The binder covered a largely nonpolar surface of a bacterial UPF0033 domain-containing protein. The patch ran from a loop bearing tyrosine and cysteine across helices that presented proline, valine and aromatic side chains, and it also included a few charged residues.

Target sequence: MILTRPLPADESLDTRGLYCPLPVVKTAERMKELQDGTLLEVLSDDAGIEADLPAWCAGFGHEYLGSFRDGGQWRLYVRKKMVD

The starting design was a helical minibinder of 93 residues: SGLSAEELIEALLEILREALENGDPEEQYEKMKPVLEEMAKNEDMPEEQREAARRHLEVEKPDLEGIKVMIFMLIGPKGRKRMKEILKEEENQ

In silico complex, binder last:
Amino acid sequence: MILTRPLPADESLDTRGLYCPLPVVKTAERMKELQDGTLLEVLSDDAGIEADLPAWCAGFGHEYLGSFRDGGQWRLYVRKKMVD
Amino acid sequence: SGLSAEELIEALLEILREALENGDPEEQYEKMKPVLEEMAKNEDMPEEQREAARRHLEVEKPDLEGIKVMIFMLIGPKGRKRMKEILKEEENQ
């Protein structure tokens, strides 16, 4: 989902300058430190991230809220998996 | 000759299973490295997967979640369905 405005995230992770798999690896590592329900903003300029991060969220049970195109880069929003 | 693309993907899925059972990501990443090296050189694999394998060799000491991400990113849509099944089986253990 492409957002028209950035979301007010609880945390931000800068992965700009990194390429697959590193933006997603670092997101997964950061998720370990977050409480369930935390909204994380991921910064990336990797061309594949718009496909990769939603796919990873779907595969691992995290919520993908969308991405905002900010100039030449992406601000992507993911929510840490809620304990069921 | 070497392993086929499908055999290399199956090797990664087996590494995933072992990582889930014993929980030692350092040991499992060491097992991944020769598979990644073979994937990077395997002409039967799409160039995107070969490039991904080369970049995976640059990751240092991934934890278990890192291992899962690395495998997920390498094995394509068909392998990802297999991976989801493996992860669901582990949750039921």

All structures and outcomes were computed, each effect being judged from a modelled interface with no laboratory measurement. Each mutant was made from, and compared with, the best design up to that point, called the template. Substitutions were carried forward only when a mutant became the template.

## Lys68 and Lys84

Compared with the starting template, the binder carrying glycine in place of Lys68 and serine in place of Lys84 showed a predicted loss of affinity. Lys68, in helix 4, had rested against target Phe60, while Lys84, in helix 5, had only grazed the target. The mutant could not be placed reliably, so its contacts were unknown. Glycine may have removed useful packing or loosened the helix.

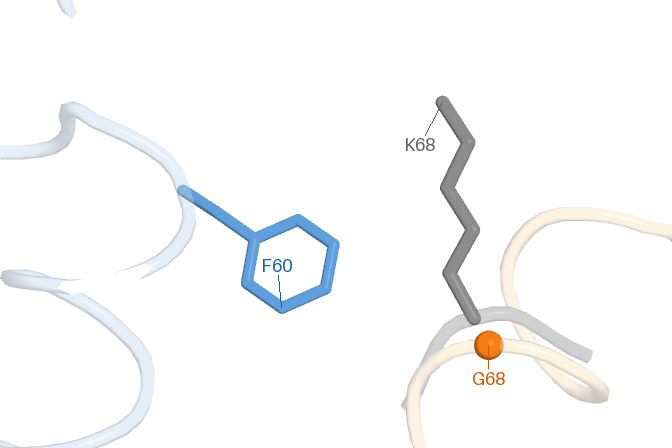
Glycine in place of Lys68 near target Phe60, with the old side chain gray, the new residue orange and the target blue. Only one of the repeated predictions is pictured each time, with dashes for its possible hydrogen bonds; the text counts only contacts that most of the models share.

## His56 and Glu58

With serine in place of His56 and glutamine in place of Glu58, both in helix 3, affinity was estimated to be far higher, and this mutant became the template. Serine only brushed target Pro21, where histidine had packed, and position 58 had no lasting contact in either form. Binder Ala52 now met target Cys20, whose backbone accepted a hydrogen bond from binder Arg55. A smaller residue may have let the helix settle closer, although neither substitution was tested alone.

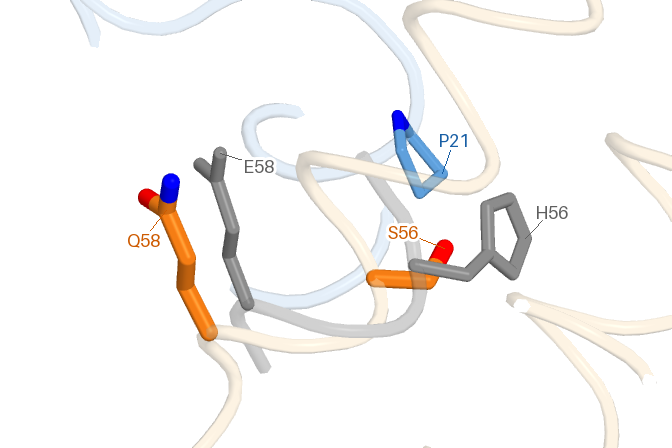
Serine in place of His56 and glutamine in place of Glu58, with target Pro21.

## Arg55 and Phe72

The modelled effect of glutamine in place of Arg55 and tryptophan in place of Phe72 was reduced target engagement. In helix 3, glutamine still touched target Tyr19 but lost Leu22 and the hydrogen bond to Cys20. In helix 4, the larger ring exchanged target Trp56 for Gly59. Either change could have been responsible.

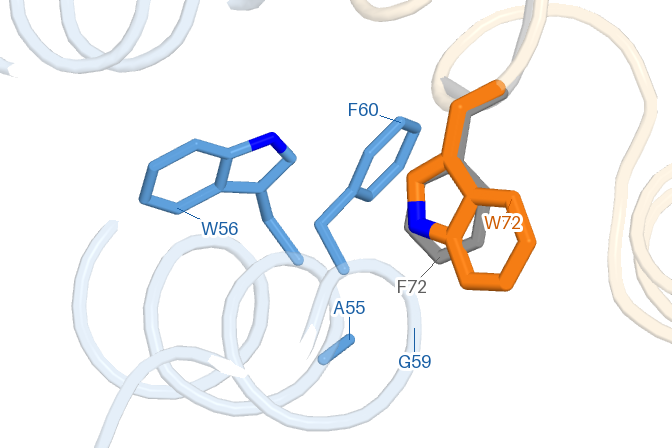
Tryptophan in place of Phe72, with target Ala55, Trp56, Gly59 and Phe60.

## Ser56

Put simply, threonine in place of Ser56 was predicted to leave the binder holding about as tightly as before. Both residues only skimmed target Pro21, so the extra methyl group appeared to add little.

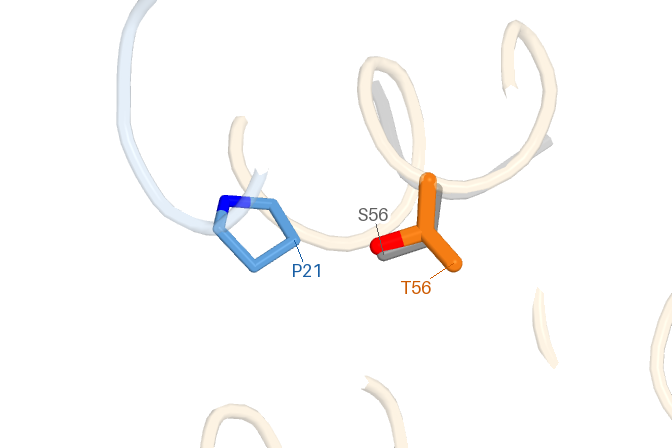
Threonine in place of Ser56, beside target Pro21.

## Val69 and Met70

Leucine in place of Val69, with arginine in place of Met70, was computed to be strongly unfavorable for binding. In helix 4, leucine retained valine's contacts with target Val24, Val25 and Trp56, while arginine pressed on Val25, which methionine had scarcely reached. Crowding at position 69 or a charge against nonpolar surface might explain the loss.

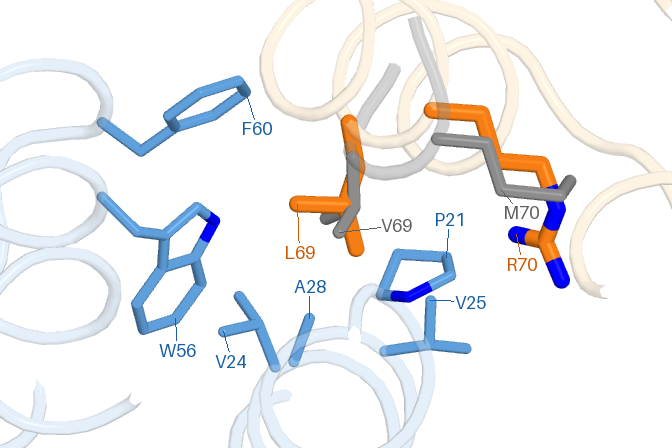
Leucine in place of Val69 and arginine in place of Met70, with target Val24, Val25 and Trp56.

## Val69

Relative to the template, the binder carrying threonine in place of Val69 showed a predicted gain in affinity, and the substitution was kept. Threonine preserved the packing against target Val24, Val25 and Trp56, reached Ala28, and formed a hydrogen bond to Trp56. It probably suited the site by matching valine's shape while offering a hydroxyl to the tryptophan.

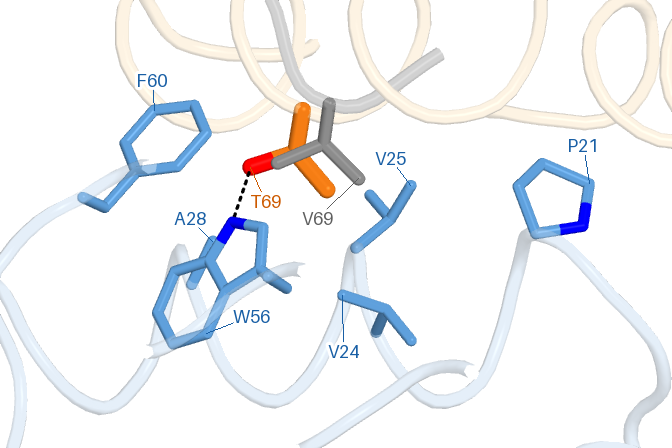
Threonine in place of Val69, with target Val24, Val25, Ala28 and Trp56.

## Ser56 revisited

With alanine in place of Ser56, affinity was estimated to be close to that of the template. Contact with target Pro21 remained marginal, suggesting that the serine hydroxyl was dispensable.

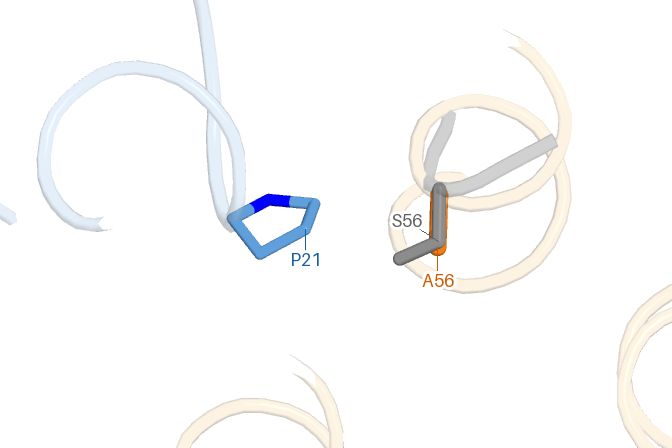
Alanine in place of Ser56, beside target Pro21.

## Asp63 and Met73

Glutamine in place of Asp63 and histidine in place of Met73 left modelled engagement comparable to the template's. Position 63, in a loop, traded its salt bridge with target Lys32 for a backbone hydrogen bond to Glu29, and no longer set a negative charge near that glutamate. In helix 4, histidine kept target Pro21 and gained Cys20 but lost Val24 and Asp52. These changes may have offset one another.

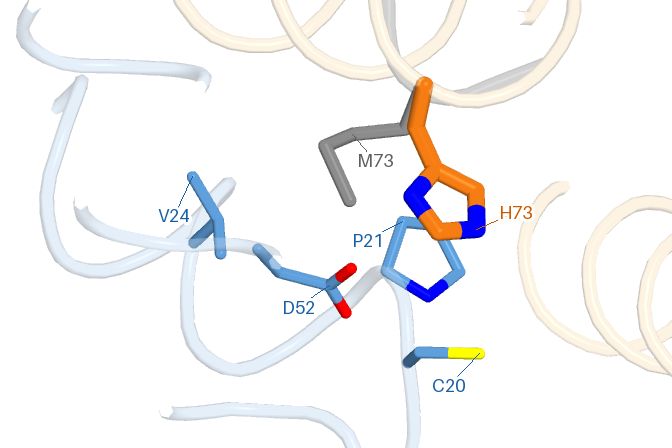
Histidine in place of Met73, with target Cys20, Pro21, Val24 and Asp52.

## Lys41 and Ser56

Alanine in place of both Lys41 and Ser56 was expected to make the binder stick much as before. Position 41, in helix 2, had no persistent contact with either side chain, and position 56 again only grazed target Pro21.

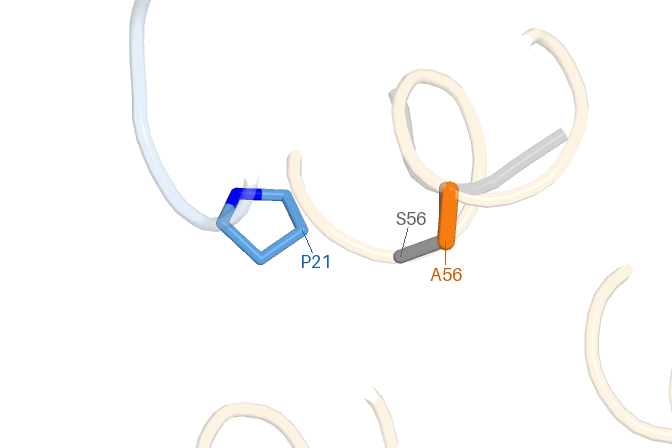
Alanine in place of Ser56, with target Pro21.

## Ala52 and Gly66

Glycine in place of Ala52, with isoleucine in place of Gly66, was computed to favor binding, and both entered the template. Position 52, in helix 3, loosened its contact with target Cys20. In helix 4, isoleucine lay against target Ala28 and Glu29, whereas glycine had hardly touched Val25. Covering this extra surface was a plausible source of the gain, though it was not isolated.

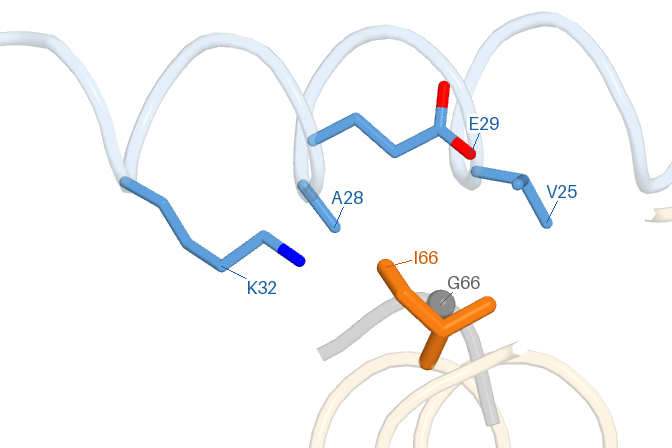
Isoleucine in place of Gly66, with target Val25, Ala28, Glu29 and Lys32.

## Thr69 and Met73

Against the template, the binder carrying valine in place of Thr69 and tyrosine in place of Met73 showed a large predicted loss of affinity. Valine gave up target Ala28 and Trp56, including the hydrogen bond, and tyrosine exchanged target Val24 for Cys20. Reversing the earlier threonine substitution probably contributed, and the rigid ring may have added to the cost.

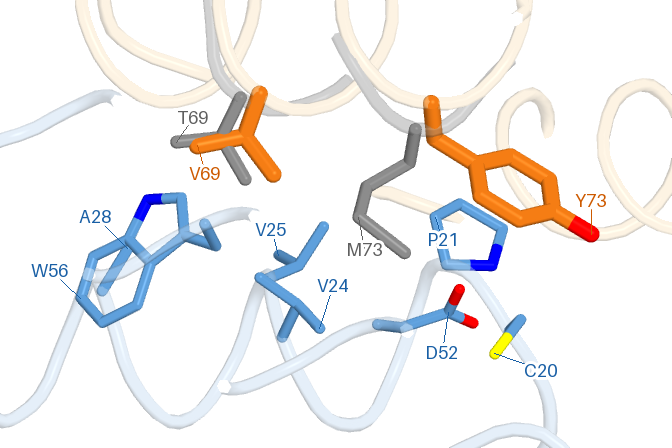
Valine in place of Thr69 and tyrosine in place of Met73, with target Cys20, Val24 and Trp56.

## Arg55 and Asp63

The mutant with lysine in place of Arg55 and serine in place of Asp63 had an estimated affinity far below the template's. Lysine retained target Leu22 but lost Tyr19 and the hydrogen bond to the Cys20 backbone. Serine replaced the salt bridge to target Lys32 with a hydrogen bond. Two polar anchors thus appeared to weaken together.

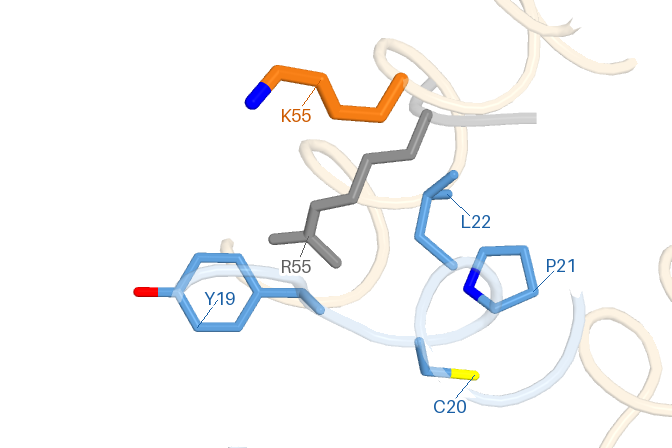
Lysine in place of Arg55, with target Tyr19, Cys20, Pro21 and Leu22.

## Glu43

Proline in place of Glu43 had little effect on modelled engagement. Neither residue made a sustained contact with the target, and this binder loop apparently tolerated the more restricted backbone.

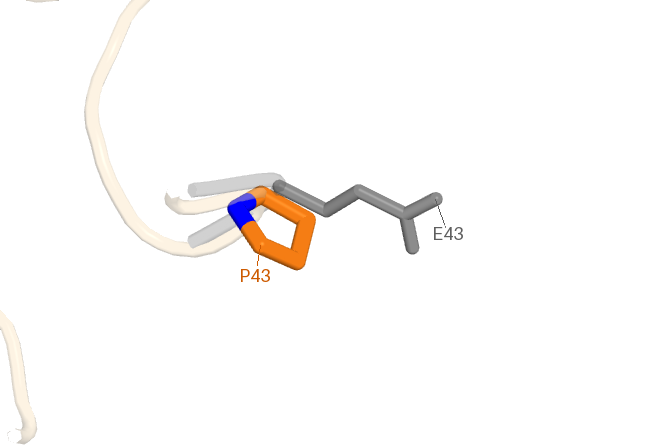
Proline in place of Glu43, with no target residue near enough to be drawn.

## Asp63 and Lys68

Asparagine in place of Asp63 and arginine in place of Lys68 were predicted to make the binder stick less tightly. Neutral asparagine lost the salt bridge and most of the contact with target Lys32, whereas arginine lay on target Phe60 as lysine had. The missing charge pair seemed the likelier cause.

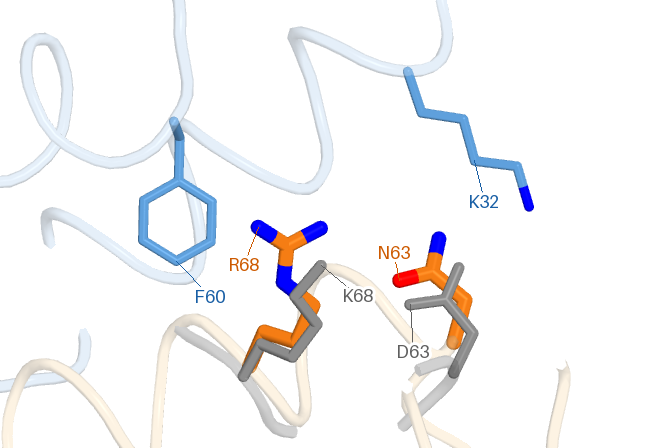
Arginine in place of Lys68 and asparagine in place of Asp63, with target Lys32 and Phe60.

## Arg55 and Ser56

Tyrosine in place of both Arg55 and Ser56 was computed to be highly unfavorable for binding. Position 55 kept only target Leu22, losing Tyr19 and the Cys20 hydrogen bond, and position 56 lost its slight contact with target Pro21. Two adjacent rings were probably too bulky to fit beside the target loop.

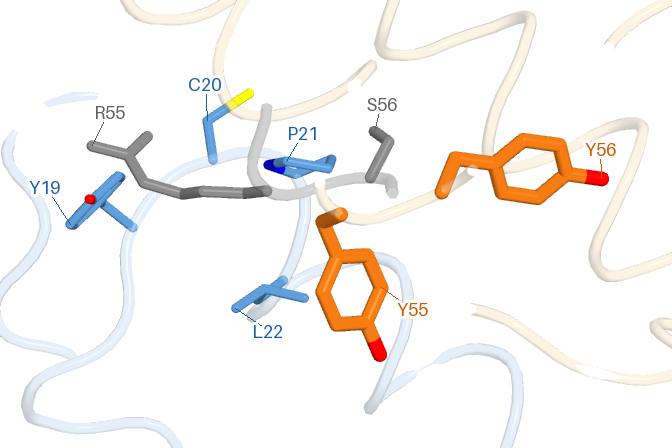
Tyrosine in place of Arg55 and Ser56, with target Tyr19, Cys20, Pro21 and Leu22.

## Val59 and Met73

Compared with the template, the binder carrying threonine in place of Val59 and phenylalanine in place of Met73 showed a steep fall in predicted affinity. Loop position 59 lost its light contact with target Leu22 and Val25. Phenylalanine kept methionine's partners and added target Cys20 and Trp56, so the contacts did not readily explain a loss of this size.

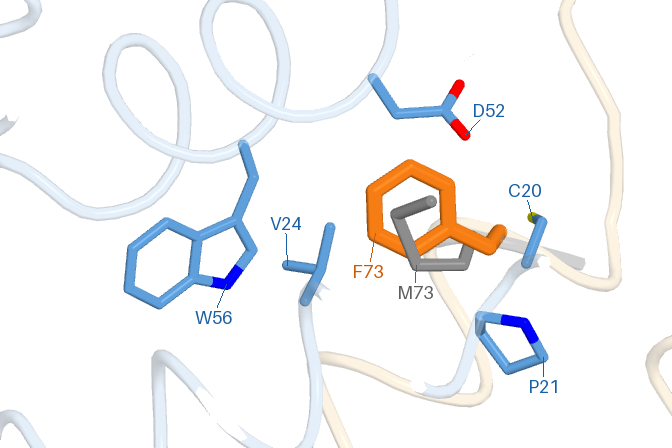
Phenylalanine in place of Met73, with target Cys20, Pro21, Val24, Asp52 and Trp56.

## Gly52

With valine in place of Gly52, estimated affinity stayed near that of the template. Valine sat against target Cys20 and Pro21, which glycine had only skimmed, but the closer contact brought no evident benefit.

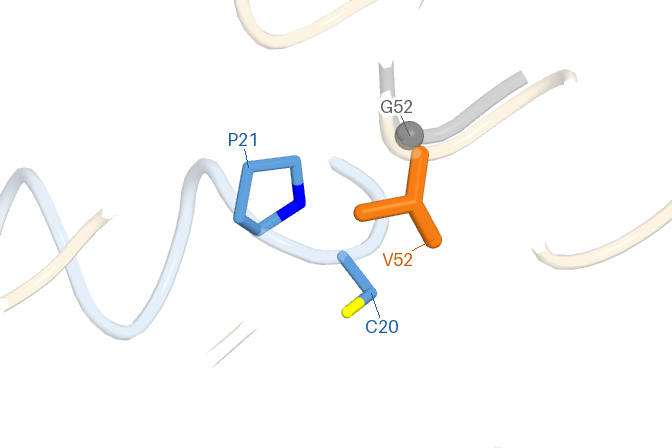
Valine in place of Gly52, with target Cys20 and Pro21.

## Arg55 and Met70

Lysine in place of Arg55 and glutamine in place of Met70 sharply reduced modelled engagement. Lysine again lost target Tyr19 and the Cys20 hydrogen bond, while position 70 remained at the fringe of target Val25. The recurrence suggested that lysine's single amino group could not stand in for arginine, although a cost from glutamine was not excluded.

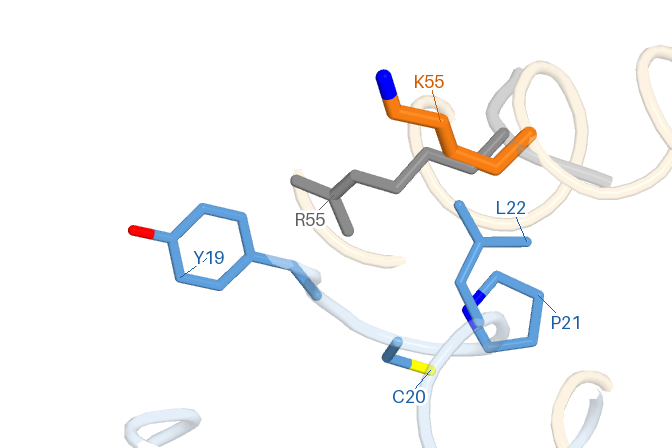
Lysine in place of Arg55, beside target residues Tyr19 to Leu22.

## Arg55 and Ser56 revisited

Glutamine in place of Arg55 and alanine in place of Ser56 were predicted to make the binder hold more tightly, and both were kept. Glutamine exchanged the bond to target Cys20 for hydrogen bonds to the backbone of Gly17 and Tyr19, and packed against Leu18 and Leu22. Alanine settled onto target Pro21, and binder Glu48 and Glu51 met target Tyr19. Alanine alone had been neutral, and glutamine had lacked these bonds when paired with tryptophan at position 72 in an earlier template, so the benefit probably depended on the surrounding residues.

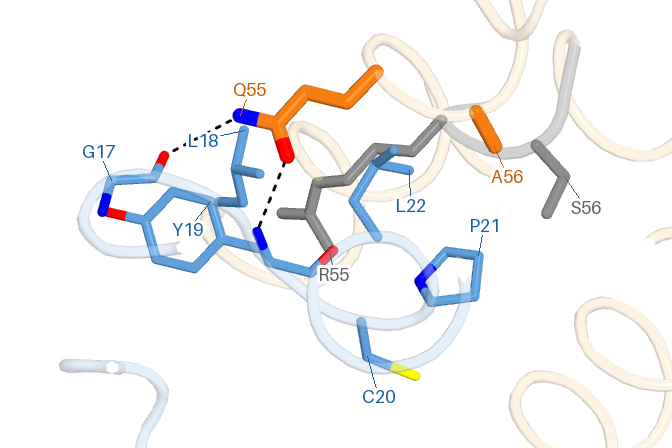
Glutamine in place of Arg55 and alanine in place of Ser56, with target residues Gly17 to Leu22.

## The resulting interface

This last mutant was the best design overall, with predicted binding far stronger than at the start and a confidently modelled interface: SGLSAEELIEALLEILREALENGDPEEQYEKMKPVLEEMAKNEDMPEEQREGARQALQVEKPDLEIIKTMIFMLIGPKGRKRMKEILKEEENQ

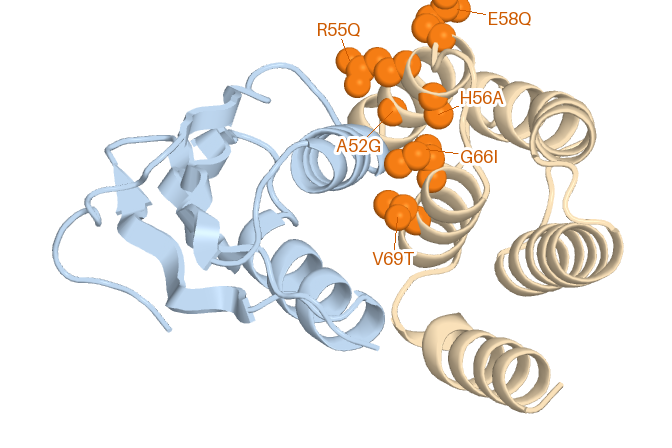
The final complex, with the target pale blue, the binder pale orange and side chains that differ from the start as orange spheres.

Along binder helix 3, the predictions favored a side chain at position 55 that hydrogen-bonded to the backbone of the target loop, either arginine or, in the final setting, glutamine. Next to it they favored a small residue at position 56, facing target Pro21. Along helix 4, they favored threonine at position 69, which both packed on the target's valines and bonded to its Trp56. The best design also placed isoleucine at position 66 over target Ala28 and Glu29, flexible methionine at 73 against target Pro21 and Val24, and binder Lys68 and Phe72 on target Phe60. Binder Asp63 paired with target Lys32.

The predictions disfavored mutants with lysine at binder position 55, tyrosines at 55 and 56, leucine at 69 with arginine at 70, or phenylalanine or tyrosine at 73. Losses also accompanied serine or asparagine at 63, tryptophan at 72 and replacement of Lys68. Because all of these came in paired substitutions, individual blame remained uncertain. Overall, the modelled surface rewarded well-placed hydrogen bonds and closely fitting side chains more reliably than added bulk.